Q: Which surface of the target, a bacterial bleomycin resistance protein, does this 92-residue minibinder cover?

The target is: MTQFLCAEPQLYVQDLDRALHFYTVQLGFSAAFVYGEPPFYTQVVRGGARLNLRHEDEPVIEPTRRERESLITATIALDDADALYAEYTAAGVPFAQALREEPWGARTFLVRDPDGNLLLFAGAGRS

The starting binder is: GRRPGLTREEDIARLRRKIRRLKREQRQVKRDMRLLDAEFRRNYGRARAQGDRRAMARIKAEYLEWKYRLAGMLAGLKLSLLETQIDLAEAQ

Structure prediction before any mutation:
């Protein structure tokens, strides 16, 4: 039986160095590799979360639509959304949505990266 | 369709620059895939000659990991190049 090992979402960024700095310095990810001369592809990881960042000259989704419709780029599941939210607040992370409790019980917040990618961080509800 | 805020000539120039970049990046990935294969054969052969089973497993695992990474990069670059070439044809 085939085993699914993981999924690695691909995010597009207009400035790879800027994005890499944001994910590593503010969001606490580590760079698994940086590829290209000049660099055009990297993977950032934190725990089980793996995100591929690829250089693209232009936004892949029209920017005003992404913001207007809250088009989520990726959801990152957490064991403790409240703790991470406190960490990111202290780091000055720009939130698109502050920590809240969803109608289905999850604890969520949204982070916008420098390229407008929207990351939904979600932990289980407190019960 | 044409990028808003650009003349036709500016849009064509933008697309041509992107095509050149994508082709350069593809060549880099293809070259590195060949180098990866050659290094694997050399390092794995050396470990095998030494009977170092732990090194053999480590070398094979690293090779496969990078092989899959480069293959995924190449696939994405090929698709982007095709889409950009279509956009250029439509802009002309």
């Amino acid at each position: 039986m085939t085993q699914f090992l993981c999924a690695e979402p691909q995010l597009y960024v207009q400035d790879l160095d800027r994005a890499l700095h944001f994910y590593t310095v503010q969001l606490g990810f580590s760079a698994a590799f940086v590829y290209g001369e000049p660099p055009f592809y990297t993977q950032v990881v934190r725990g089980g979360a793996r995100l591929n960042l690829r250089h693209e000259d232009e936004p892949v989704i029209e920017p005003t639509r992404r913001e207007r419709e809250s088009l989520i780029t990726a959801t990152i599941a957490l064991d403790d959304a409240d703790a991470l939210y406190a960490e990111y607040t202290a780091a000055g992370v720009p939130f698109a949505q502050a920590l809240r409790e969803e109608p289905w019980g999850a604890r969520t917040f949204l982070v916008r990266d420098p390229d407008g990618n929207l990351l939904l961080f979600a932990g289980a509800g407190r019960s | 369709g044409r990028r808003p805020g650009l003349t036709r000539e500016e849009d064509i120039a933008r697309l041509r620059r992107k095509i050149r970049r994508l082709k350069r990046e593809q060549r880099q990935v293809k070259r590195d895939m060949r180098l990866l294969d050659a290094e694997f054969r050399r390092n794995y052969g050396r470990a095998r000659a030494q009977g170092d089973r732990r090194a053999m497993a480590r070398i094979k695992a690293e090779y496969l990991e990078w092989k899959y990474r480069l293959a995924g990069m190449l696939a994405g670059l090929k698709l982007s190049l095709l889409e950009t070439q279509i956009d250029l044809a439509e802009a002309q």

A: Two binder helices lie across a set of strands and loops. There the target presents an aromatic patch of F33, Y35, F40 and Y41, alongside R54, H55 and the acidic loop of E56, D57 and E58. All structures and binding outcomes here are computed predictions rather than measurements. Each variant is compared with the baseline, the best design so far.

Q: What happens to binding when the binder carries M73I?

A: Binding is predicted to improve. In helix 2, M73 rests against the target's F33, Y35 and Y41, whereas isoleucine trades F33 for F40. Its shorter, branched side chain may fit this part of the aromatic patch better. M73I enters the baseline.

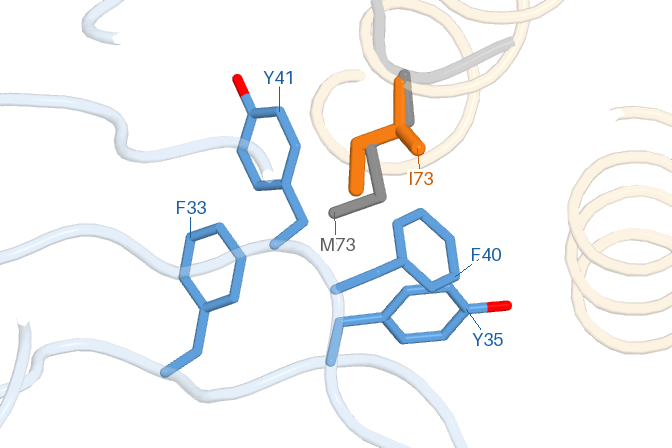
M73I, with the old side chain in gray, the new one in orange, and target F33, Y35, F40 and Y41 in blue. The close-ups each come from a single predicted structure, whose polar contacts are dashed; only those that persist from model to model count as bonds in the text.

Q: What is the consequence of R3M for target engagement?

A: Probably no change, as modelled, so the baseline stays. R3, in the binder's opening loop, forms a salt bridge with target E58. Methionine still lies against E58 without the charge, suggesting that this bridge is dispensable.

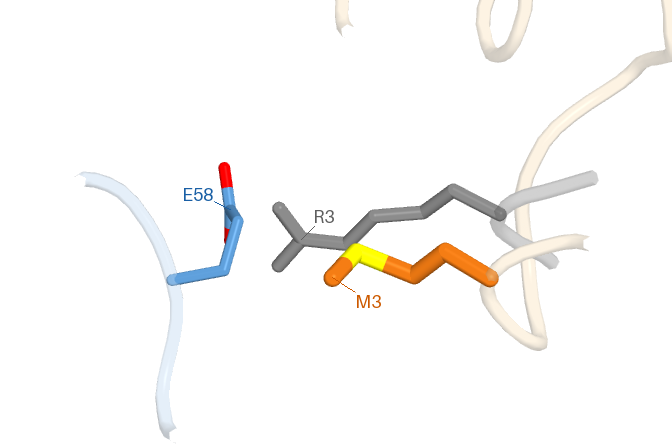
R3M beside target E58.

Q: With W66Y, is binding tightened or loosened?

A: Loosened, by the look of the prediction. W66 in helix 2 leans on target F33, while tyrosine finds no lasting contact. The smaller ring may fail to span the gap, and W66 is kept.

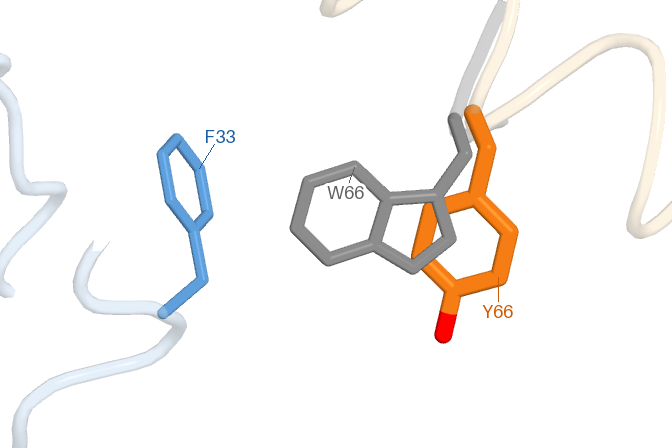
W66Y beside target F33.

Q: Is R3Q expected to enhance or reduce affinity?

A: It is expected to do neither. Glutamine gives up the salt bridge and only grazes target E58, while binder R21 gains a bridge to target E56. Again the charge at position 3 looks optional, and the baseline is unchanged.

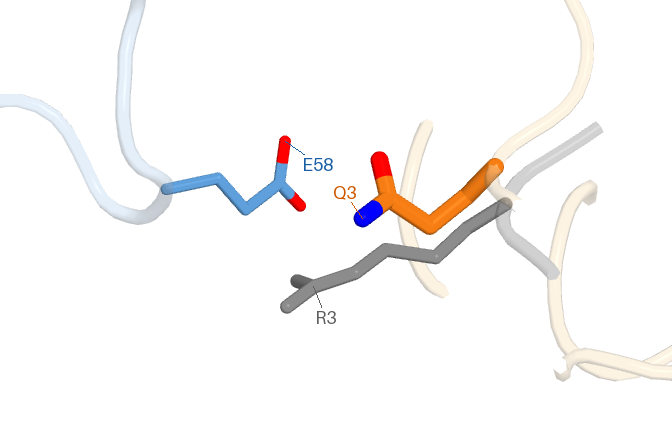
R3Q near target E58.

Q: Does binding survive E25A intact?

A: No, it is predicted to weaken, so E25 stays. Both glutamate and alanine at this helix 1 position touch target F40, so the contacts alone do not explain the loss. Possibly a longer side chain covers more of the ring.

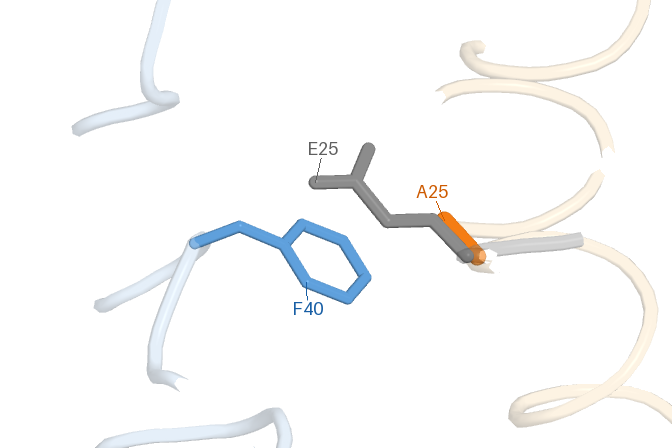
E25A next to target F40.

Q: Is the E25Q/Y68R variant a weaker or stronger partner?

A: Stronger, the prediction suggests, and it becomes the baseline. Q25 keeps the contact with target F40 while shedding a negative charge. In helix 2, Y68 has no stable partner, but arginine forms a salt bridge with target E8. Binder R21 also gains a bridge to target E56. A more positive binder may suit this acidic surface, though neither replacement can be credited alone.

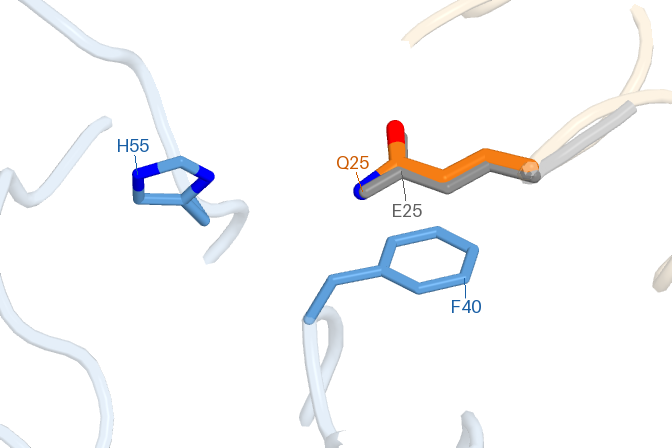
E25Q with target F40 and H55.

Q: How does binding respond to K18I?

A: It probably improves, as computed. K18 in helix 1 forms a salt bridge with target E56, whereas isoleucine merely brushes target D57 and E58. These contacts do not account for the gain, although the bridge may be redundant with binder R21 also reaching E56. K18I is carried forward.

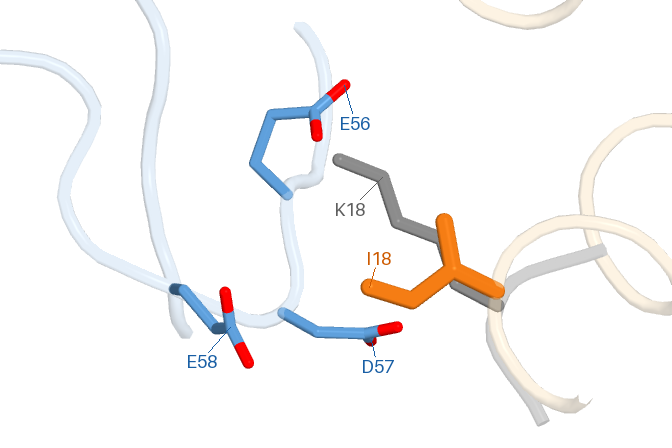
K18I beside target E56, D57 and E58.

Q: What does I18K/I73M do to engagement?

A: Weaker engagement is predicted, and the baseline holds. Both replacements restore starting residues: K18 regains its bridge to target E56, and M73 reaches target F33 instead of F40. The loss agrees with the earlier results, but this pair alone cannot show which reversal matters.

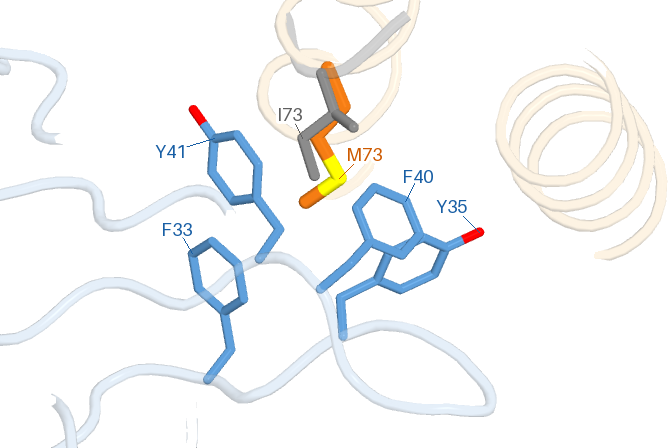
I73M among target F33, Y35, F40 and Y41.

Q: Does G76L tighten or loosen binding?

A: It loosens binding in the model. The backbone of G76, in helix 2, hydrogen-bonds to target R54. Leucine loses that bond and meets target Y41 instead. Glycine's lack of a side chain probably lets R54 approach the helix, and G76 is retained.

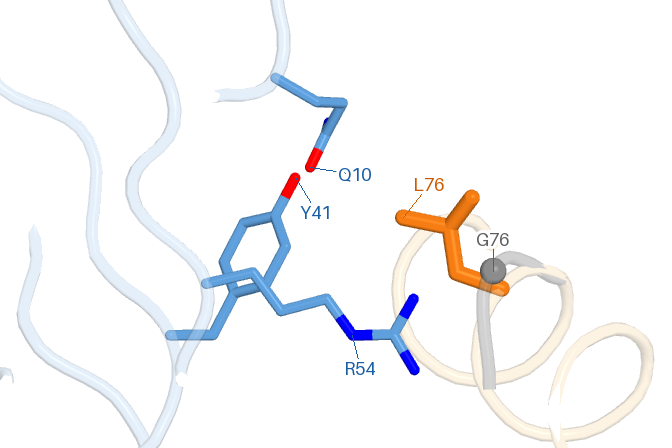
G76L with target Q10, Y41 and R54.

Q: Should W66R be affinity-enhancing or affinity-reducing?

A: It is expected to be reducing, so W66 stays. Like tyrosine, arginine loses the contact with target F33 and settles on no other. Neither a smaller ring nor a long charged chain seems able to replace tryptophan's broad face.

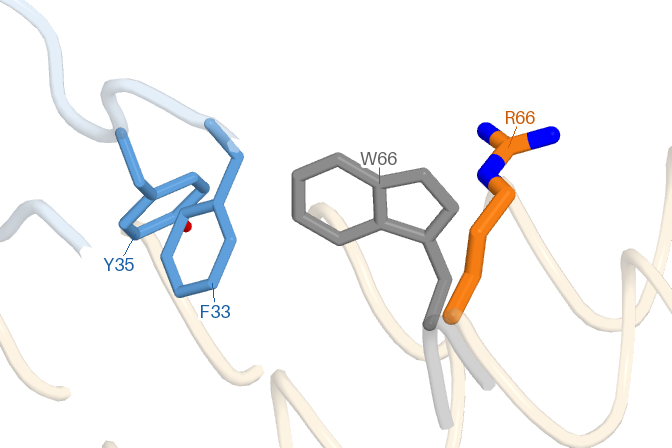
W66R near target F33 and Y35.

Q: Does binding withstand I73M on its own?

A: Yes, it is predicted to stay intact. Methionine again swaps target F40 for F33 while holding Y35 and Y41. Isoleucine's earlier advantage thus seems to depend on the rest of the binder, and I18K is implicated in the double reversal's loss. The baseline keeps I73.

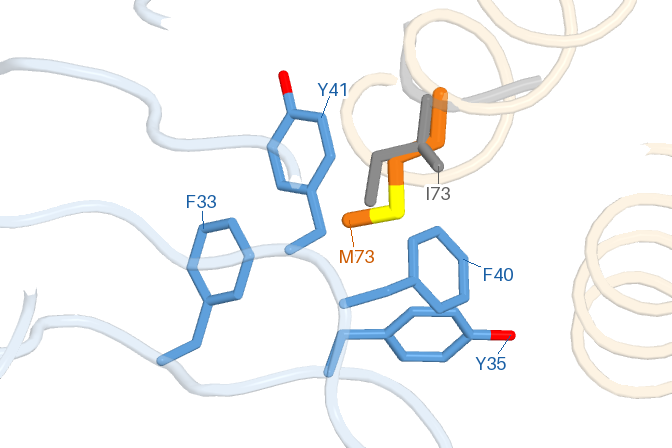
I73M against target F33, Y35, F40 and Y41.

Q: Does L70M make a weaker or stronger partner?

A: Apparently neither, as modelled. L70 in helix 2 sits against target Y35, which methionine only skims. A lighter touch from another nonpolar side chain seems tolerable, but brings no gain, so L70 remains.

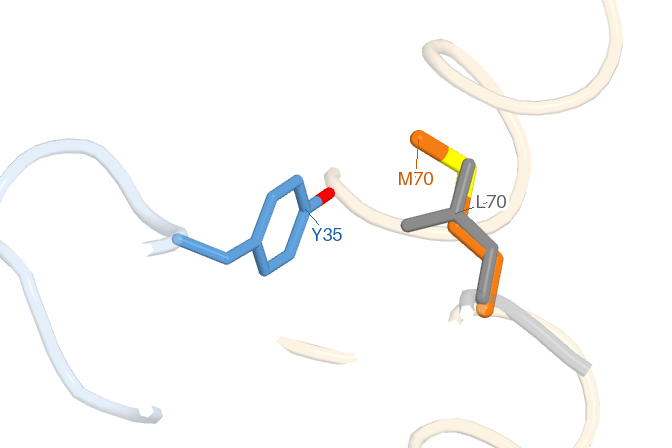
L70M beside target Y35.

Q: What happens to binding with E65A/L70F?

A: It is predicted to stay level, leaving the baseline as it is. Position 65, in helix 2, has no persistent target contact with either residue. F70 rests on target Y35 as leucine does, while binder I73 loses its contact with that ring. The larger side chain may simply redistribute the packing.

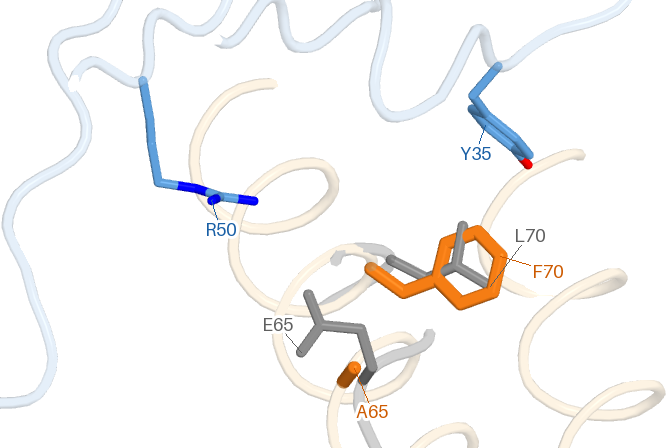
L70F and E65A with target Y35 and R50.

Q: What follows for engagement from Q25M/D32V?

A: Much weaker engagement is predicted, and the variant is dropped. M25 still meets target F40. In helix 1, V32 touches target Y35 but cannot form aspartate's hydrogen bond to it, and binder I73 loses Y35 too. New contacts from binder I18 to target D57 and from binder R21 to target H55 do not compensate. The missing hydrogen bond is a plausible cause, but the two replacements are not tested separately.

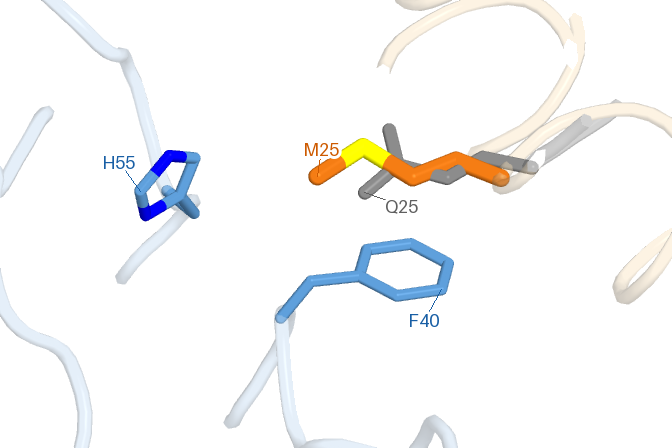
Q25M with target F40 and H55.

Q: With E65R, is binding tighter or looser?

A: Seemingly neither, according to the prediction. Neither glutamate nor arginine holds on to the target here, which may be why even reversing the charge matters little. E65 stays.

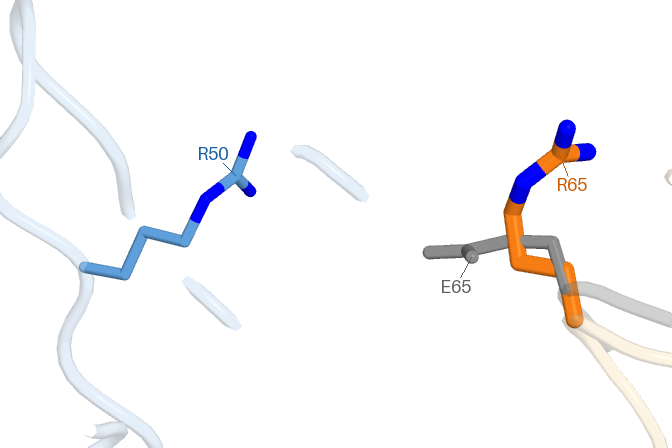
E65R with target R50.

Q: Is E65D/S80F expected to raise or lower affinity?

A: It is expected to lower it, so neither replacement is kept. Position 65 still has no regular partner. S80, in helix 2, hydrogen-bonds to target R54, whereas phenylalanine loses that bond and lies against target E56, an unpromising neighbour for a nonpolar ring. Given the tolerance seen at position 65, S80F is the likelier cause, though it is not isolated.

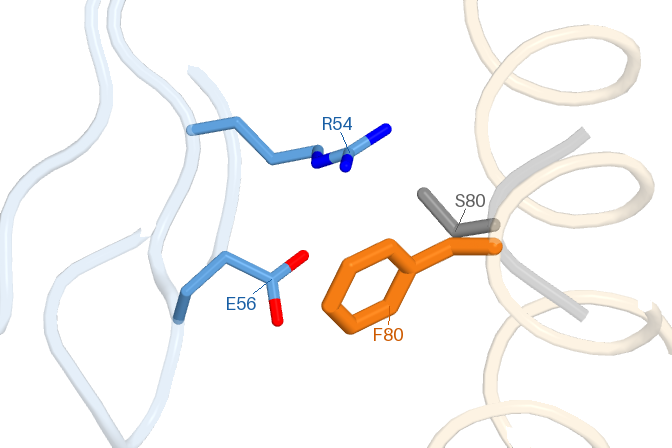
S80F beside target R54 and E56.

Q: Does binding come through R3N/V29W intact?

A: No, modelled binding weakens, and the baseline stands. N3 loses the salt bridge and scarcely reaches target E58. V29 in helix 1 nestles against target Y35, which tryptophan hardly touches despite its size. Binder R14 also stops packing against E58, while binder I18 gains contact with target D57. Since other replacements at position 3 are tolerated, a poor fit of W29 is plausible but unproven.

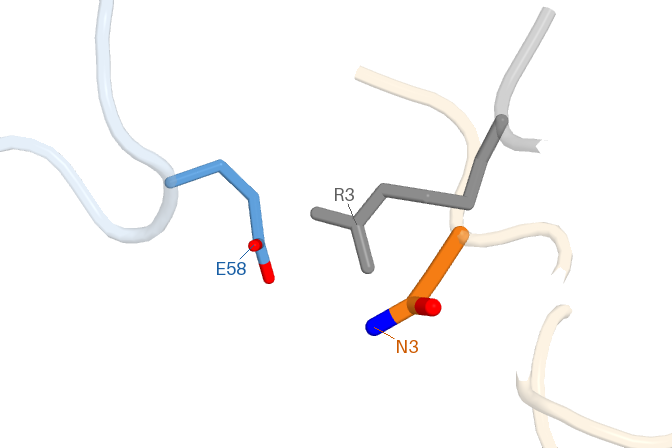
R3N near target E58.

Q: Is the L70P variant a weaker or stronger partner?

A: Far weaker, it appears from the prediction, so L70 is kept. Proline loses leucine's contact with target Y35, while binder W66 loses target F33 and binder I73 loses Y35. Proline lacks the backbone hydrogen that a helix needs, so it probably distorts helix 2 where methionine and phenylalanine are accommodated.

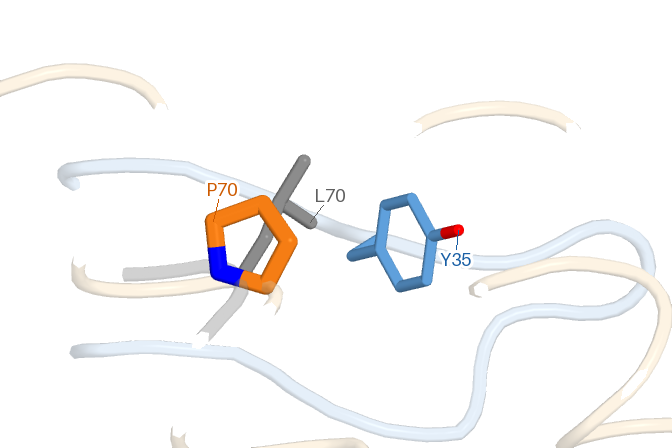
L70P beside target Y35.

Q: Which design comes out best overall?

A: The one carrying K18I/E25Q/Y68R/M73I, which is predicted to bind far better than the start, with a confidently modelled interface. Neither I18 nor R68 is among its steady contacts, so the bridge from R68 to target E8 is uncertain.

Its sequence is: GRRPGLTREEDIARLRRIIRRLKRQQRQVKRDMRLLDAEFRRNYGRARAQGDRRAMARIKAEYLEWKRRLAGILAGLKLSLLETQIDLAEAQ

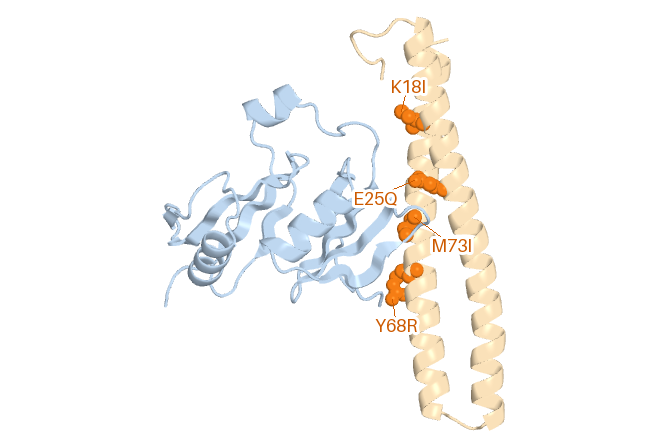
The whole final complex, with the target pale blue, the binder pale orange, and side chains that differ from the start as orange spheres.

Q: What does this target want from a binder?

A: The predictions favor well-fitted nonpolar side chains over its aromatic patch: binder W66 on target F33, V29 and L70 on target Y35, L77 on target F40, and isoleucine or methionine at 73 among the rings. They also favor keeping the surrounding hydrogen bonds, from binder D32 to target Y35 and from the small G76 and S80 to target R54, although the evidence for V29, D32 and S80 comes from paired replacements.

Toward the acidic loop, the preferred binder offers R14 and R21 for salt bridges, with isoleucine rather than lysine at 18. It also combines a neutral Q25 over target F40 with R68. Binder Q28 hydrogen-bonds to target Y35 and E37, and R69 lies on target F33, but like R14, R21 and L77 they are never varied. Binder positions 3 and 65 look tolerant.

The predictions disfavor proline at 70 most clearly, along with the Q25M/D32V pair. They also argue against tyrosine or arginine at 66, alanine at 25, and bulk at 76 and probably at 29 and 80.